Scientist: The target is a transposase IS200-like domain-containing protein from Pseudomonadota.

Target sequence: MKPNLPSRQSLRLKDYDYSLPGLYFITICSDRRIPLFGQIADDQMSLNGAGEMIAKRWMELPLRYPKIELHEFIVMPNHLHGILQINPMVKIVGASLVGALGISTENSEPPVSTSAPVVTIGQIVGAFKSLTTNDYVQGVRDNGWPKFNKKIWQRNFYEHVIRNEKSYLSIAEYIQTNPQRWLDDIYCVL

Starting binder sequence: MKKKLTKKERKSFKYRFMGLMLKHNIESKDIFDYIEEGDEEKLKEAVDYNKELRKFLKEYYKKYL

Modelled complex:
């Protein structure tokens, strides 16, 4: 079965609601652009163990932040791109999320006016950097991953607000083609 | 008469320029159209306040045009 790559048609984005808040293109770069996460071979991204950990932690973000919905992402040798959607309300998939966490012994009434705390992109990226740094340290100890000097991520990150369907489709294509375009990538270091 | 870019060179330019716009959170609505049309003046105006993009455009036009 072929991977279901995002395309102009597979996402039905021609009906995209332009009033939808919080659709963000995020870039997080490794410190000094060191290729910690794998390599490009034959125009394809080959994730190493650290790269697989980065991808796993990215995919887990909605478990930690229920208002987040993930779109396209890619882990490159020295950076990650991803599209995050921040919804105004928690996206509940049936009762299972509440049930899994609903063992609260506080017996408190549900909040009347709120479903989840306000979360910012900066908070999400900060948590992601912290979690992946901790996992990387574990990988150095347990799996012989290359040691790093002080940090694995640059201090900043880059964000771009996606405001329309044309931009979204162009950005999705940018992500999809990143491995094949590595040599043209502004982040490429050889 | 200006030297005509190959398809590969145009794709490389568009890809690098796209990456820079996204890095700097530059609105892309009309800029993608200017890239497709090759409209140098509108591209320069749209990114006038971004030093990295202006430098990129200067190097591109010196090299190819």
């Amino acid at each position: 079965m072929k991977p279901n790559l995002p395309s102009r048609q597979s996402l039905r984005l021609k009906d995209y609601d332009y009033s939808l808040p919080g659709l963000y293109f995020i870039t997080i770069c490794s410190d000094r652009r060191i290729p910690l996460f794998g390599q490009i071979a034959d125009d394809q991204m080959s994730l190493n163990g650290a790269g697989e950990m980065i991808a796993k932690r990215w995919m887990e973000l909605p478990l930690r932040y229920p208002k987040i919905e993930l779109h396209e992402f890619i882990v490159m040798p020295n950076h990650l791109h991803g599209i995050l959607q921040i919804n105004p309300m928690v996206k509940i998939v049936g009762a299972s999320l509440v049930g899994a966490l609903g063992i609260s012994t506080e017996n408190s009434e549900p909040p009347v006016s709120t479903s989840a705390p306000v979360v910012t992109i900066g908070q999400i990226v900060g948590a992601f950097k912290s979690l992946t740094t901790n996992d990387y340290v574990q990988g150095v100890r347990d799996n012989g991953w290359p040691k790093f000097n002080k940090k694995i991520w640059q201090r900043n990150f880059y964000e771009h607000v996606i405001r329309n369907e044309k931009s979204y489709l162009s950005i999705a294509e940018y992500i999809q083609t990143n491995p094949q375009r590595w040599l043209d990538d502004i982040y490429c270091v050889l | 008469m200006k030297k005509k870019l190959t398809k590969k060179e145009r794709k490389s330019f568009k890809y690098r320029f796209m990456g820079l716009m996204l890095k700097h959170n530059i609105e892309s609505k009309d800029i993608f159209d200017y890239i497709e049309e090759g409209d140098e003046e509108k591209l320069k105006e749209a990114v006038d306040y971004n030093k990295e993009l202006r430098k990129f455009l200067k190097e591109y036009y010196k090299k190819y045009l």

All structures and outcomes here are computed predictions, not laboratory measurements.

What does the binder mutation Y15H do in the first round?

Colleague: It is expected to enhance affinity. In the binder's first helix, Tyr15 lies against the target's Tyr174, Arg181 and Asp184, hydrogen bonding to Asn178 and the Tyr174 backbone. His15 keeps those neighbours but bonds to target Asp185 instead, while binder Lys11 loses a backbone bond and a like-charge encounter with target Arg181. The smaller polar ring may suit this site better. Y15H joins the parent sequence, the best design so far.

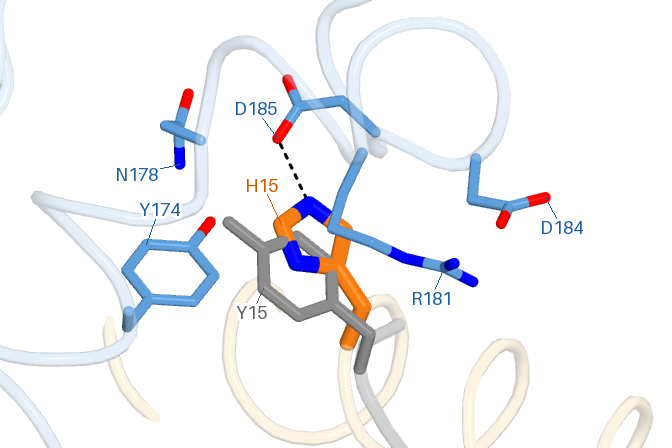
Y15H, with the old side chain in gray, the new one in orange, and target Tyr174, Asn178, Arg181, Asp184 and Asp185 in blue. Each close-up shows one of several predicted models, with close polar atoms joined by dashes; the text counts only contacts that most of the models share.

Scientist: What about E45W, in the third helix?

Colleague: That is predicted to be harmful. Binder Glu45 has no lasting partner on the target, whereas tryptophan reaches the target's Leu5, Arg8 and Leu11. The binder shifts and picks up other contacts, but a broader interface is not necessarily a better one. The parent sequence stays.

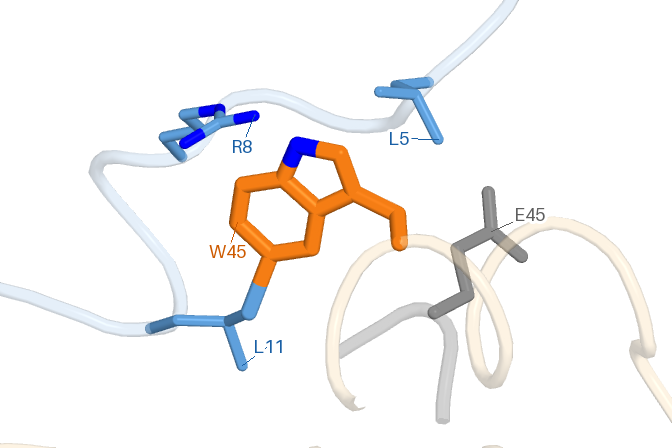
E45W beside target Leu5, Arg8 and Leu11.

Scientist: And I26E, in the loop after the first helix?

Colleague: It is expected to reduce affinity sharply and is dropped. Binder Ile26 only grazes target His160, yet with glutamate the binder has no reliable placement. So slight a contact doesn't explain this, though isoleucine may help shape the loop.

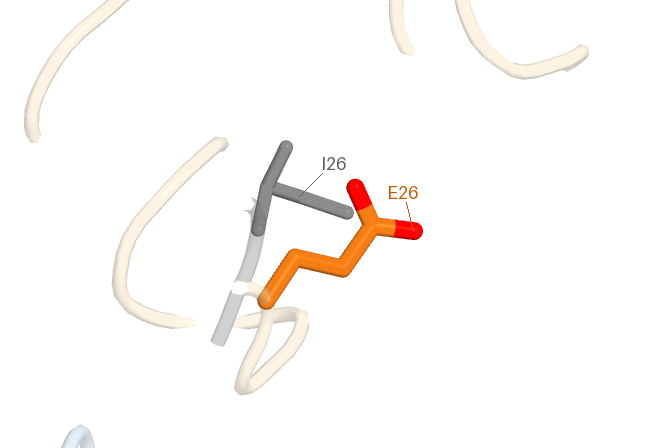
I26E, with no target residue near enough to draw.

Scientist: How does S12D/G19D fare in the first helix?

Colleague: The pair is predicted to be very harmful. Binder Ser12 hydrogen bonds to target Asp184, whereas its replacement forms a salt bridge with target Arg181. Binder Asp19 bonds to target Tyr174 but brings a negative charge near target Asp185, where glycine has none. The binder moves, and its His15 loses the target's Asp184 and Asp185. Repulsion is plausible, but neither mutation can be blamed alone, and neither is kept.

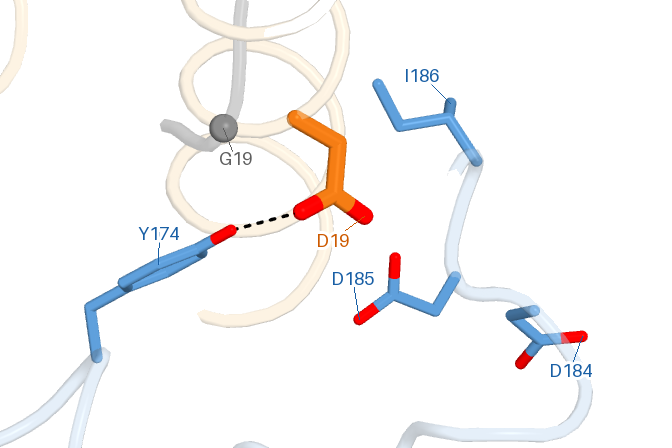
G19D among target Tyr174, Asp184, Asp185 and Ile186.

Scientist: What happens with R16Q/F32Y?

Colleague: Together they are predicted to be helpful, and both enter the parent sequence. Binder Gln16 still touches target Asp184, without arginine's bond to its backbone. In the second helix, Phe32 has no stable contact, but Tyr32 rests against the target's Lys166, Ser167 and Ser170 and hydrogen bonds to Ser167. The added hydroxyl may anchor the ring on this polar surface.

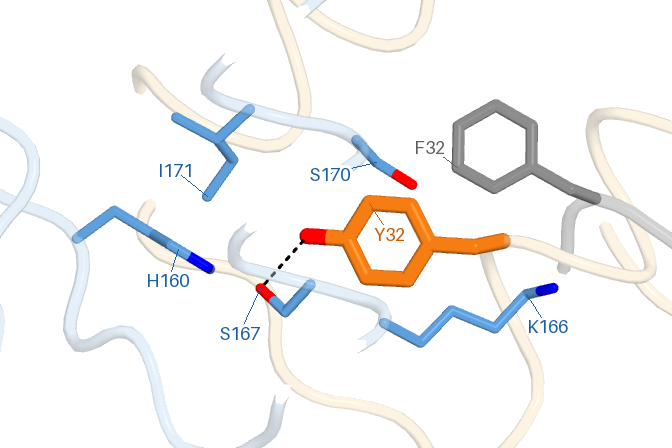
F32Y with target His160, Lys166, Ser167, Ser170 and Ile171.

Scientist: What does D48E do, in a later loop?

Colleague: It is expected to reduce affinity greatly, so Asp48 stays. Neither side chain steadily touches the target, yet the binder repositions. Its Met18 leaves target Ser170 and Ile171, and its Leu22 trades target His160 for Thr27 and Tyr158. The contacts don't reveal why a slightly longer acid would cause that.

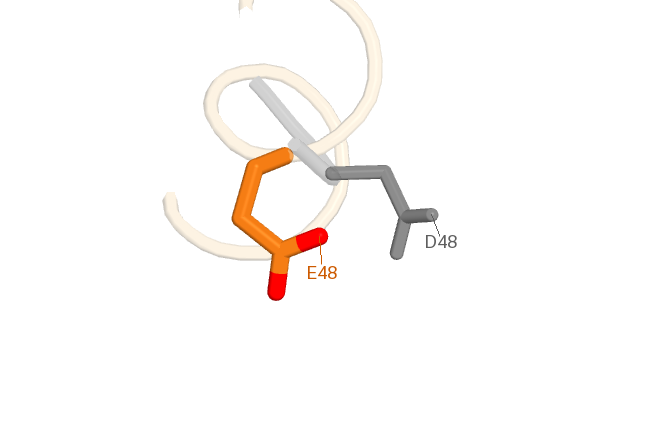
D48E, with no target residue within drawing range.

Scientist: And the round with S12G/L22M/E27L/Y32W?

Colleague: That set is predicted to be very harmful and is discarded. In the parent sequence, Ser12 and Tyr32 hydrogen bond to the target, Glu27 skims it, and Leu22 nestles among the target's Phe25, His160, Ile171 and Tyr174. The variant has no dependable bound arrangement. Losing hydroxyls or reshaping a hydrophobic anchor could matter, but the effects can't be separated.

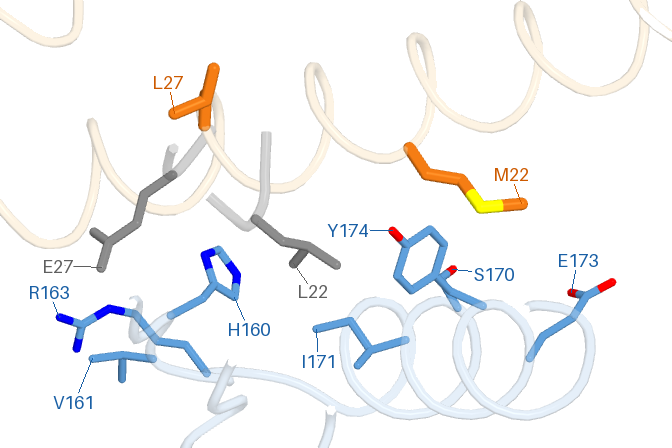
L22M and E27L with target His160, Val161, Arg163, Ser170, Ile171, Glu173 and Tyr174.

Scientist: How about Q16F/Y32F?

Colleague: This pair is expected to reduce affinity. Binder position 16 exchanges target Asp184 for the nonpolar Ile186, and binder Phe32 loses tyrosine's contacts. As the binder shifts, its Asn25 also loses a bond to the backbone of target Val161. That fits a role for the tyrosine hydroxyl, although Q16F may contribute. The parent sequence is unchanged.

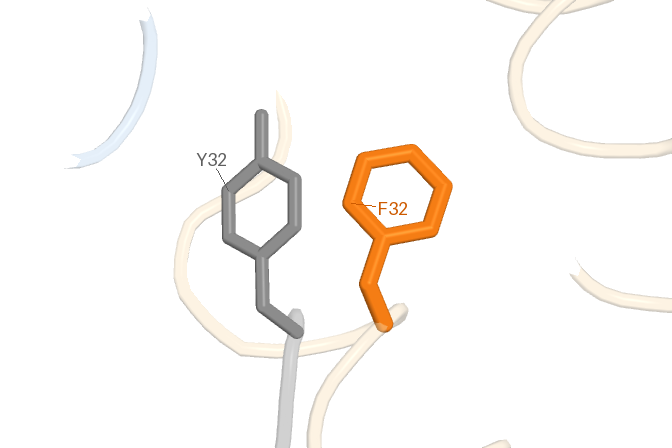
Y32F, with no target residue close enough to appear.

Scientist: What is the prediction for H15F?

Colleague: It is predicted to be strongly harmful, so His15 remains. Histidine sits against the target's Tyr174, Asn178, Arg181 and Asp185 and hydrogen bonds to Asp185. With phenylalanine, the binder's placement becomes uncertain. Tyrosine and histidine both form hydrogen bonds here, which suggests that a ring needs a polar group to settle at this site.

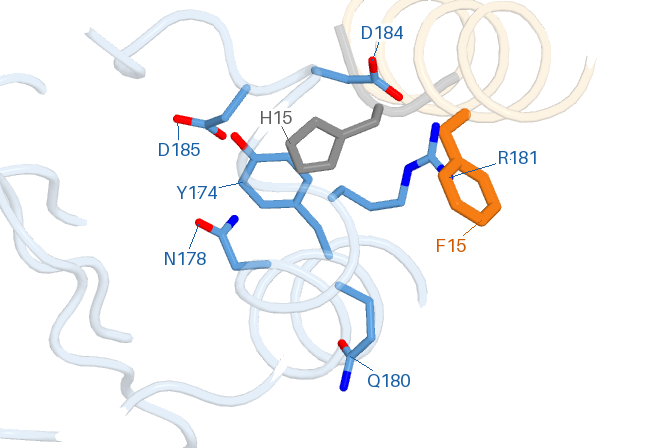
H15F with target Tyr174, Asn178, Gln180, Arg181, Asp184 and Asp185.

Scientist: And Q16R by itself?

Colleague: It is predicted to be harmless, with no clear gain, so the parent sequence keeps Gln16. Both residues touch target Asp184, and arginine restores the bond to its backbone. Since this reversal changes so little, the earlier benefit of R16Q/F32Y probably comes from F32Y.

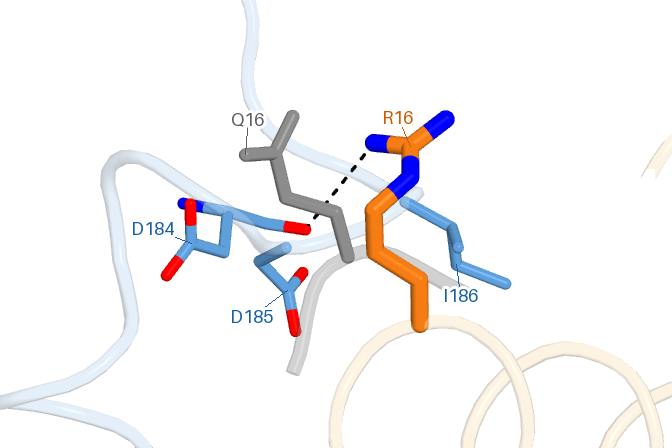
Q16R beside target Asp184, Asp185 and Ile186.

Scientist: What comes of S12Y/L20Y/K23L/D33E?

Colleague: The combination is expected to reduce affinity substantially. Binder Tyr12 leans on target Arg181 and Asp184 without serine's hydrogen bond, and binder Tyr20 scarcely reaches target Ile186, which leucine contacts well. The binder's Leu23 retains target Tyr158 and Ile186, and its Glu33 preserves a salt bridge to target Lys166. The binder shifts, however, and its Asn25 and Tyr32 lose hydrogen bonds. The bulky rings may unseat it, though no mutation is isolated. None carries forward.

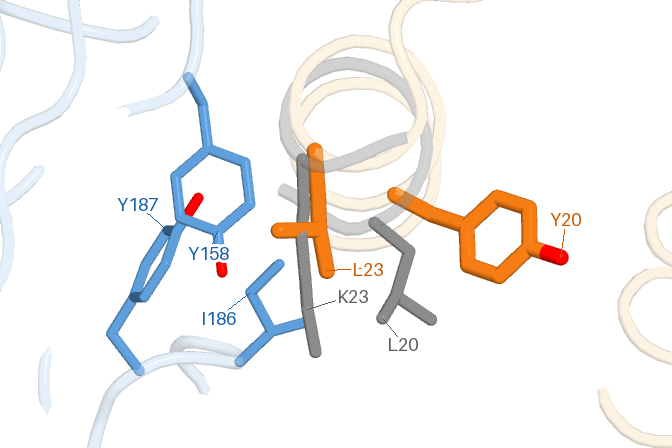
K23L and L20Y near target Tyr158, Ile186 and Tyr187.

Scientist: How does I26E/E27P/Y32F/D33S compare?

Colleague: It is predicted to be very harmful and is set aside. Binder position 26 still brushes target His160, but Pro27, Phe32 and Ser33 make no lasting contact. The hydrogen bond to target Ser167 and the salt bridge to target Lys166 disappear, and binder Met18 loses target Ile171. A loosened second helix is plausible, but I26E is already damaging alone.

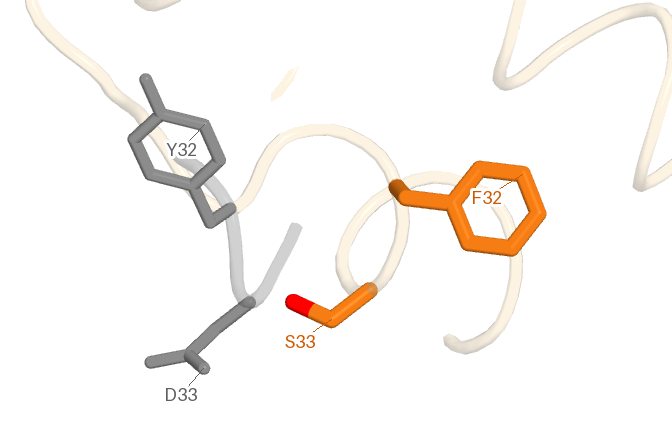
Y32F and D33S, with no target residue near enough to show.

Scientist: What about K29P, in the loop before the second helix?

Colleague: Affinity is expected to stay about the same. Neither lysine nor proline holds a contact with the target, and the loop apparently tolerates proline's restricted backbone here. Lys29 stays in the parent sequence.

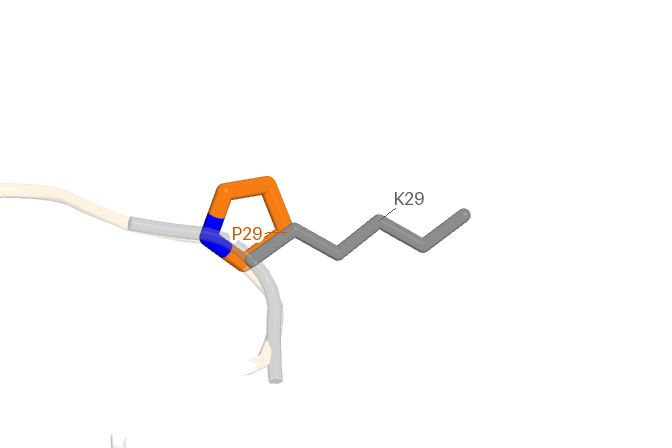
K29P, with no target residue in drawing range.

Scientist: And S12H/Q16R/S28N/L65E?

Colleague: This set is expected to enhance affinity and gives the new parent sequence. Binder His12 keeps serine's hydrogen bond to target Asp184 and also presses against it. Binder Arg16 bonds to that aspartate's backbone and reaches target Ile186. The binder's loop positions 28 and 65 have no steady contact before or after. Q16R alone is neutral, so a closer fit by His12 is a tempting explanation, but it isn't isolated.

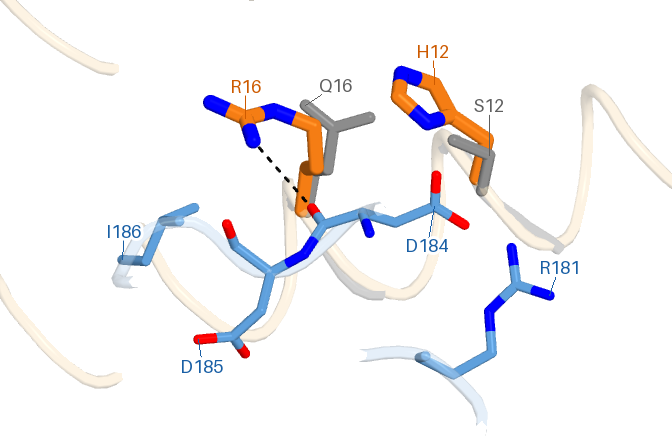
Q16R and S12H with target Arg181, Asp184, Asp185 and Ile186.

Scientist: What does H12A/L22I/N25Q/Y32E do?

Colleague: It is predicted to be severely harmful and is not kept. Binder Ala12 loses the hydrogen bond to target Asp184, while Ile22 keeps leucine's neighbours. Binder Asn25 bonds to target His160 and the Val161 backbone, but the longer glutamine turns to the backbones of target Leu11, Leu13 and Glu159. Binder Glu32 replaces tyrosine's contacts with a bond to target Ser170. The new bonds evidently don't offset the combined losses.

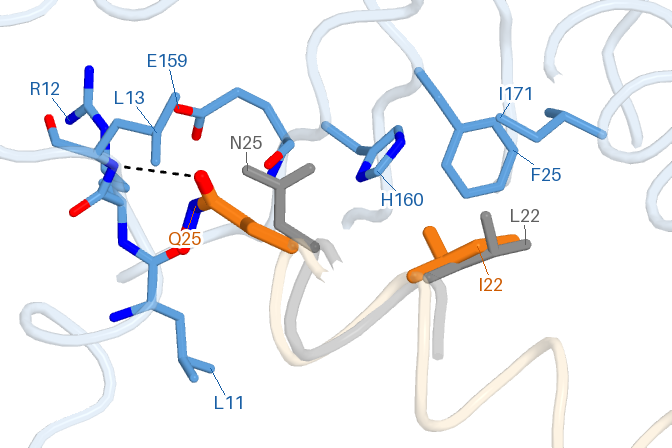
N25Q and L22I with target Leu11, Arg12, Leu13, Phe25, Glu159, His160 and Ile171.

Scientist: How does the round with L20I/E27S go?

Colleague: These mutations are expected to reduce affinity markedly. Binder Ile20 touches target Ile186 as leucine does, but Ser27 cannot make Glu27's salt bridge to target Arg163. Binder Tyr32 also loses its bond to target Ser167. The missing charge pair is a likely contributor, though L20I may share the blame. Both are dropped.

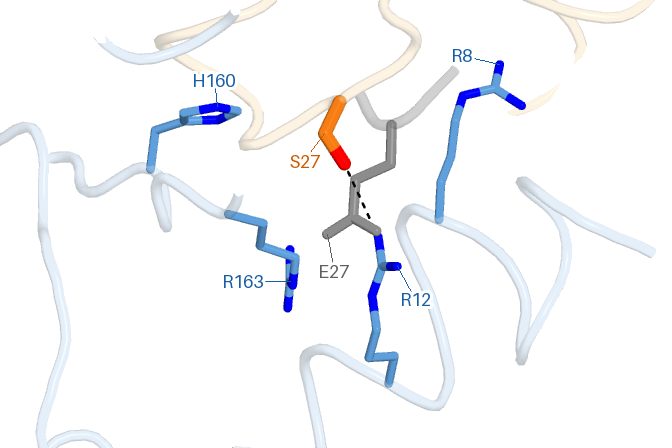
E27S with target Arg8, Arg12, His160 and Arg163.

Scientist: What about L22I alone?

Colleague: It is predicted to be very harmful, so Leu22 stays. Both isomers contact the target's Phe25, His160, Ile171 and Tyr174, but with isoleucine, binder Asn25 loses its bond to the backbone of target Val161. Isoleucine branches closer to the main chain, which may disturb the fit of the helix and its adjoining loop.

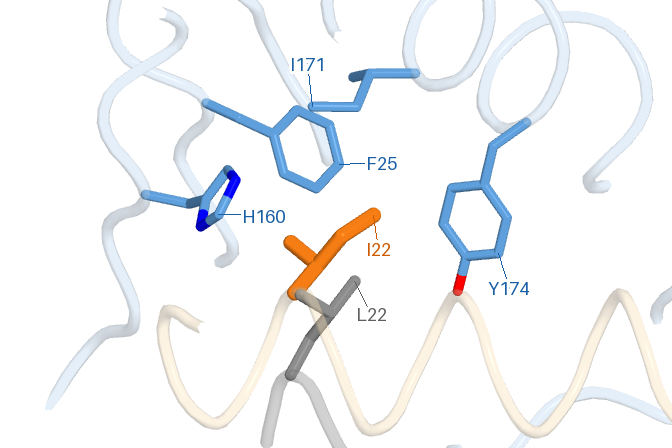
L22I among target Phe25, His160, Ile171 and Tyr174.

Scientist: And I26M?

Colleague: That is expected to reduce affinity, and the parent sequence stands. Either residue only skims target His160, so the contacts offer no explanation. With glutamate also disfavored, isoleucine's shape may matter to the binder's own loop.

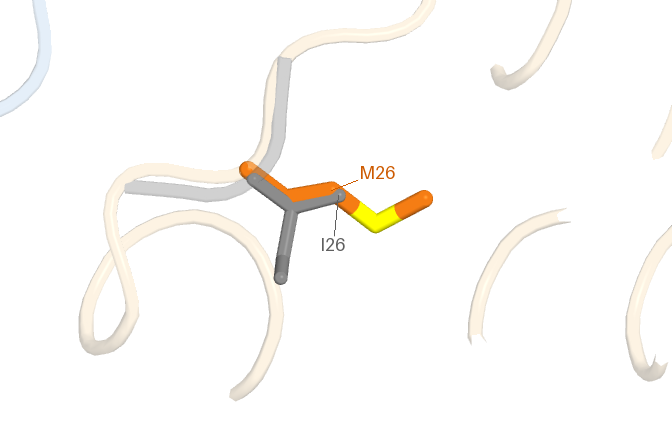
I26M, with no target residue close enough to draw.

Scientist: Which design is best overall?

Colleague: The one carrying S12H/Y15H/S28N/F32Y/L65E, with position 16 back at arginine. These mutations are expected to enhance affinity greatly over the start, and the interface is predicted with confidence.

Final binder sequence: MKKKLTKKERKHFKHRFMGLMLKHNIENKDIYDYIEEGDEEKLKEAVDYNKELRKFLKEYYKKYE

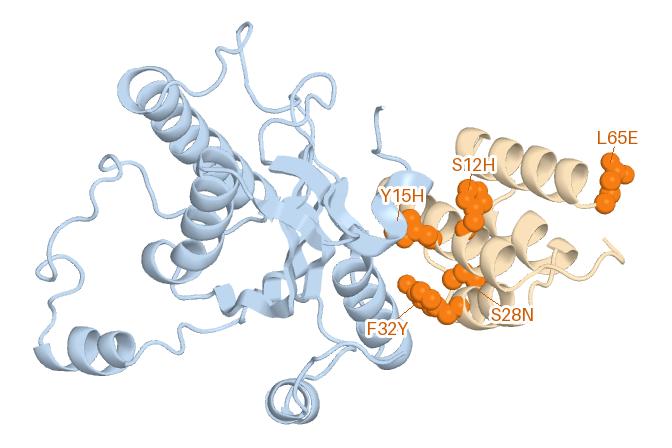
The final complex, with the target in pale blue, the binder in pale orange, and side chains that differ from the start as orange spheres.

Scientist: So what does this target want from a binder?

Colleague: The predictions favor a first helix with a polar patch and a hydrophobic one. Histidines at binder positions 12 and 15 hydrogen bond to the target's Asp184 and Asp185, with the clearest evidence for His15, while position 16 accepts arginine or glutamine. Binder Met18 and Leu22 cover the surface around target Ile171 and Tyr174, and binder Leu20 and Lys23 meet target Ile186.

Further along the binder, they favor the short amide of Asn25 for target His160 and Val161, isoleucine at 26, and the ring and hydroxyl of Tyr32 for target Ser167. Acids at binder positions 27 and 33 pair with target Arg163 and Lys166.

They disfavor a purely nonpolar ring at binder position 15, isoleucine at 22, and glutamate or methionine at 26. Aspartates at 12 and 19 also fare poorly, at least together. Even away from the interface, E45W and D48E are predicted to be harmful, so neither extra contacts nor a conservative swap should be assumed safe.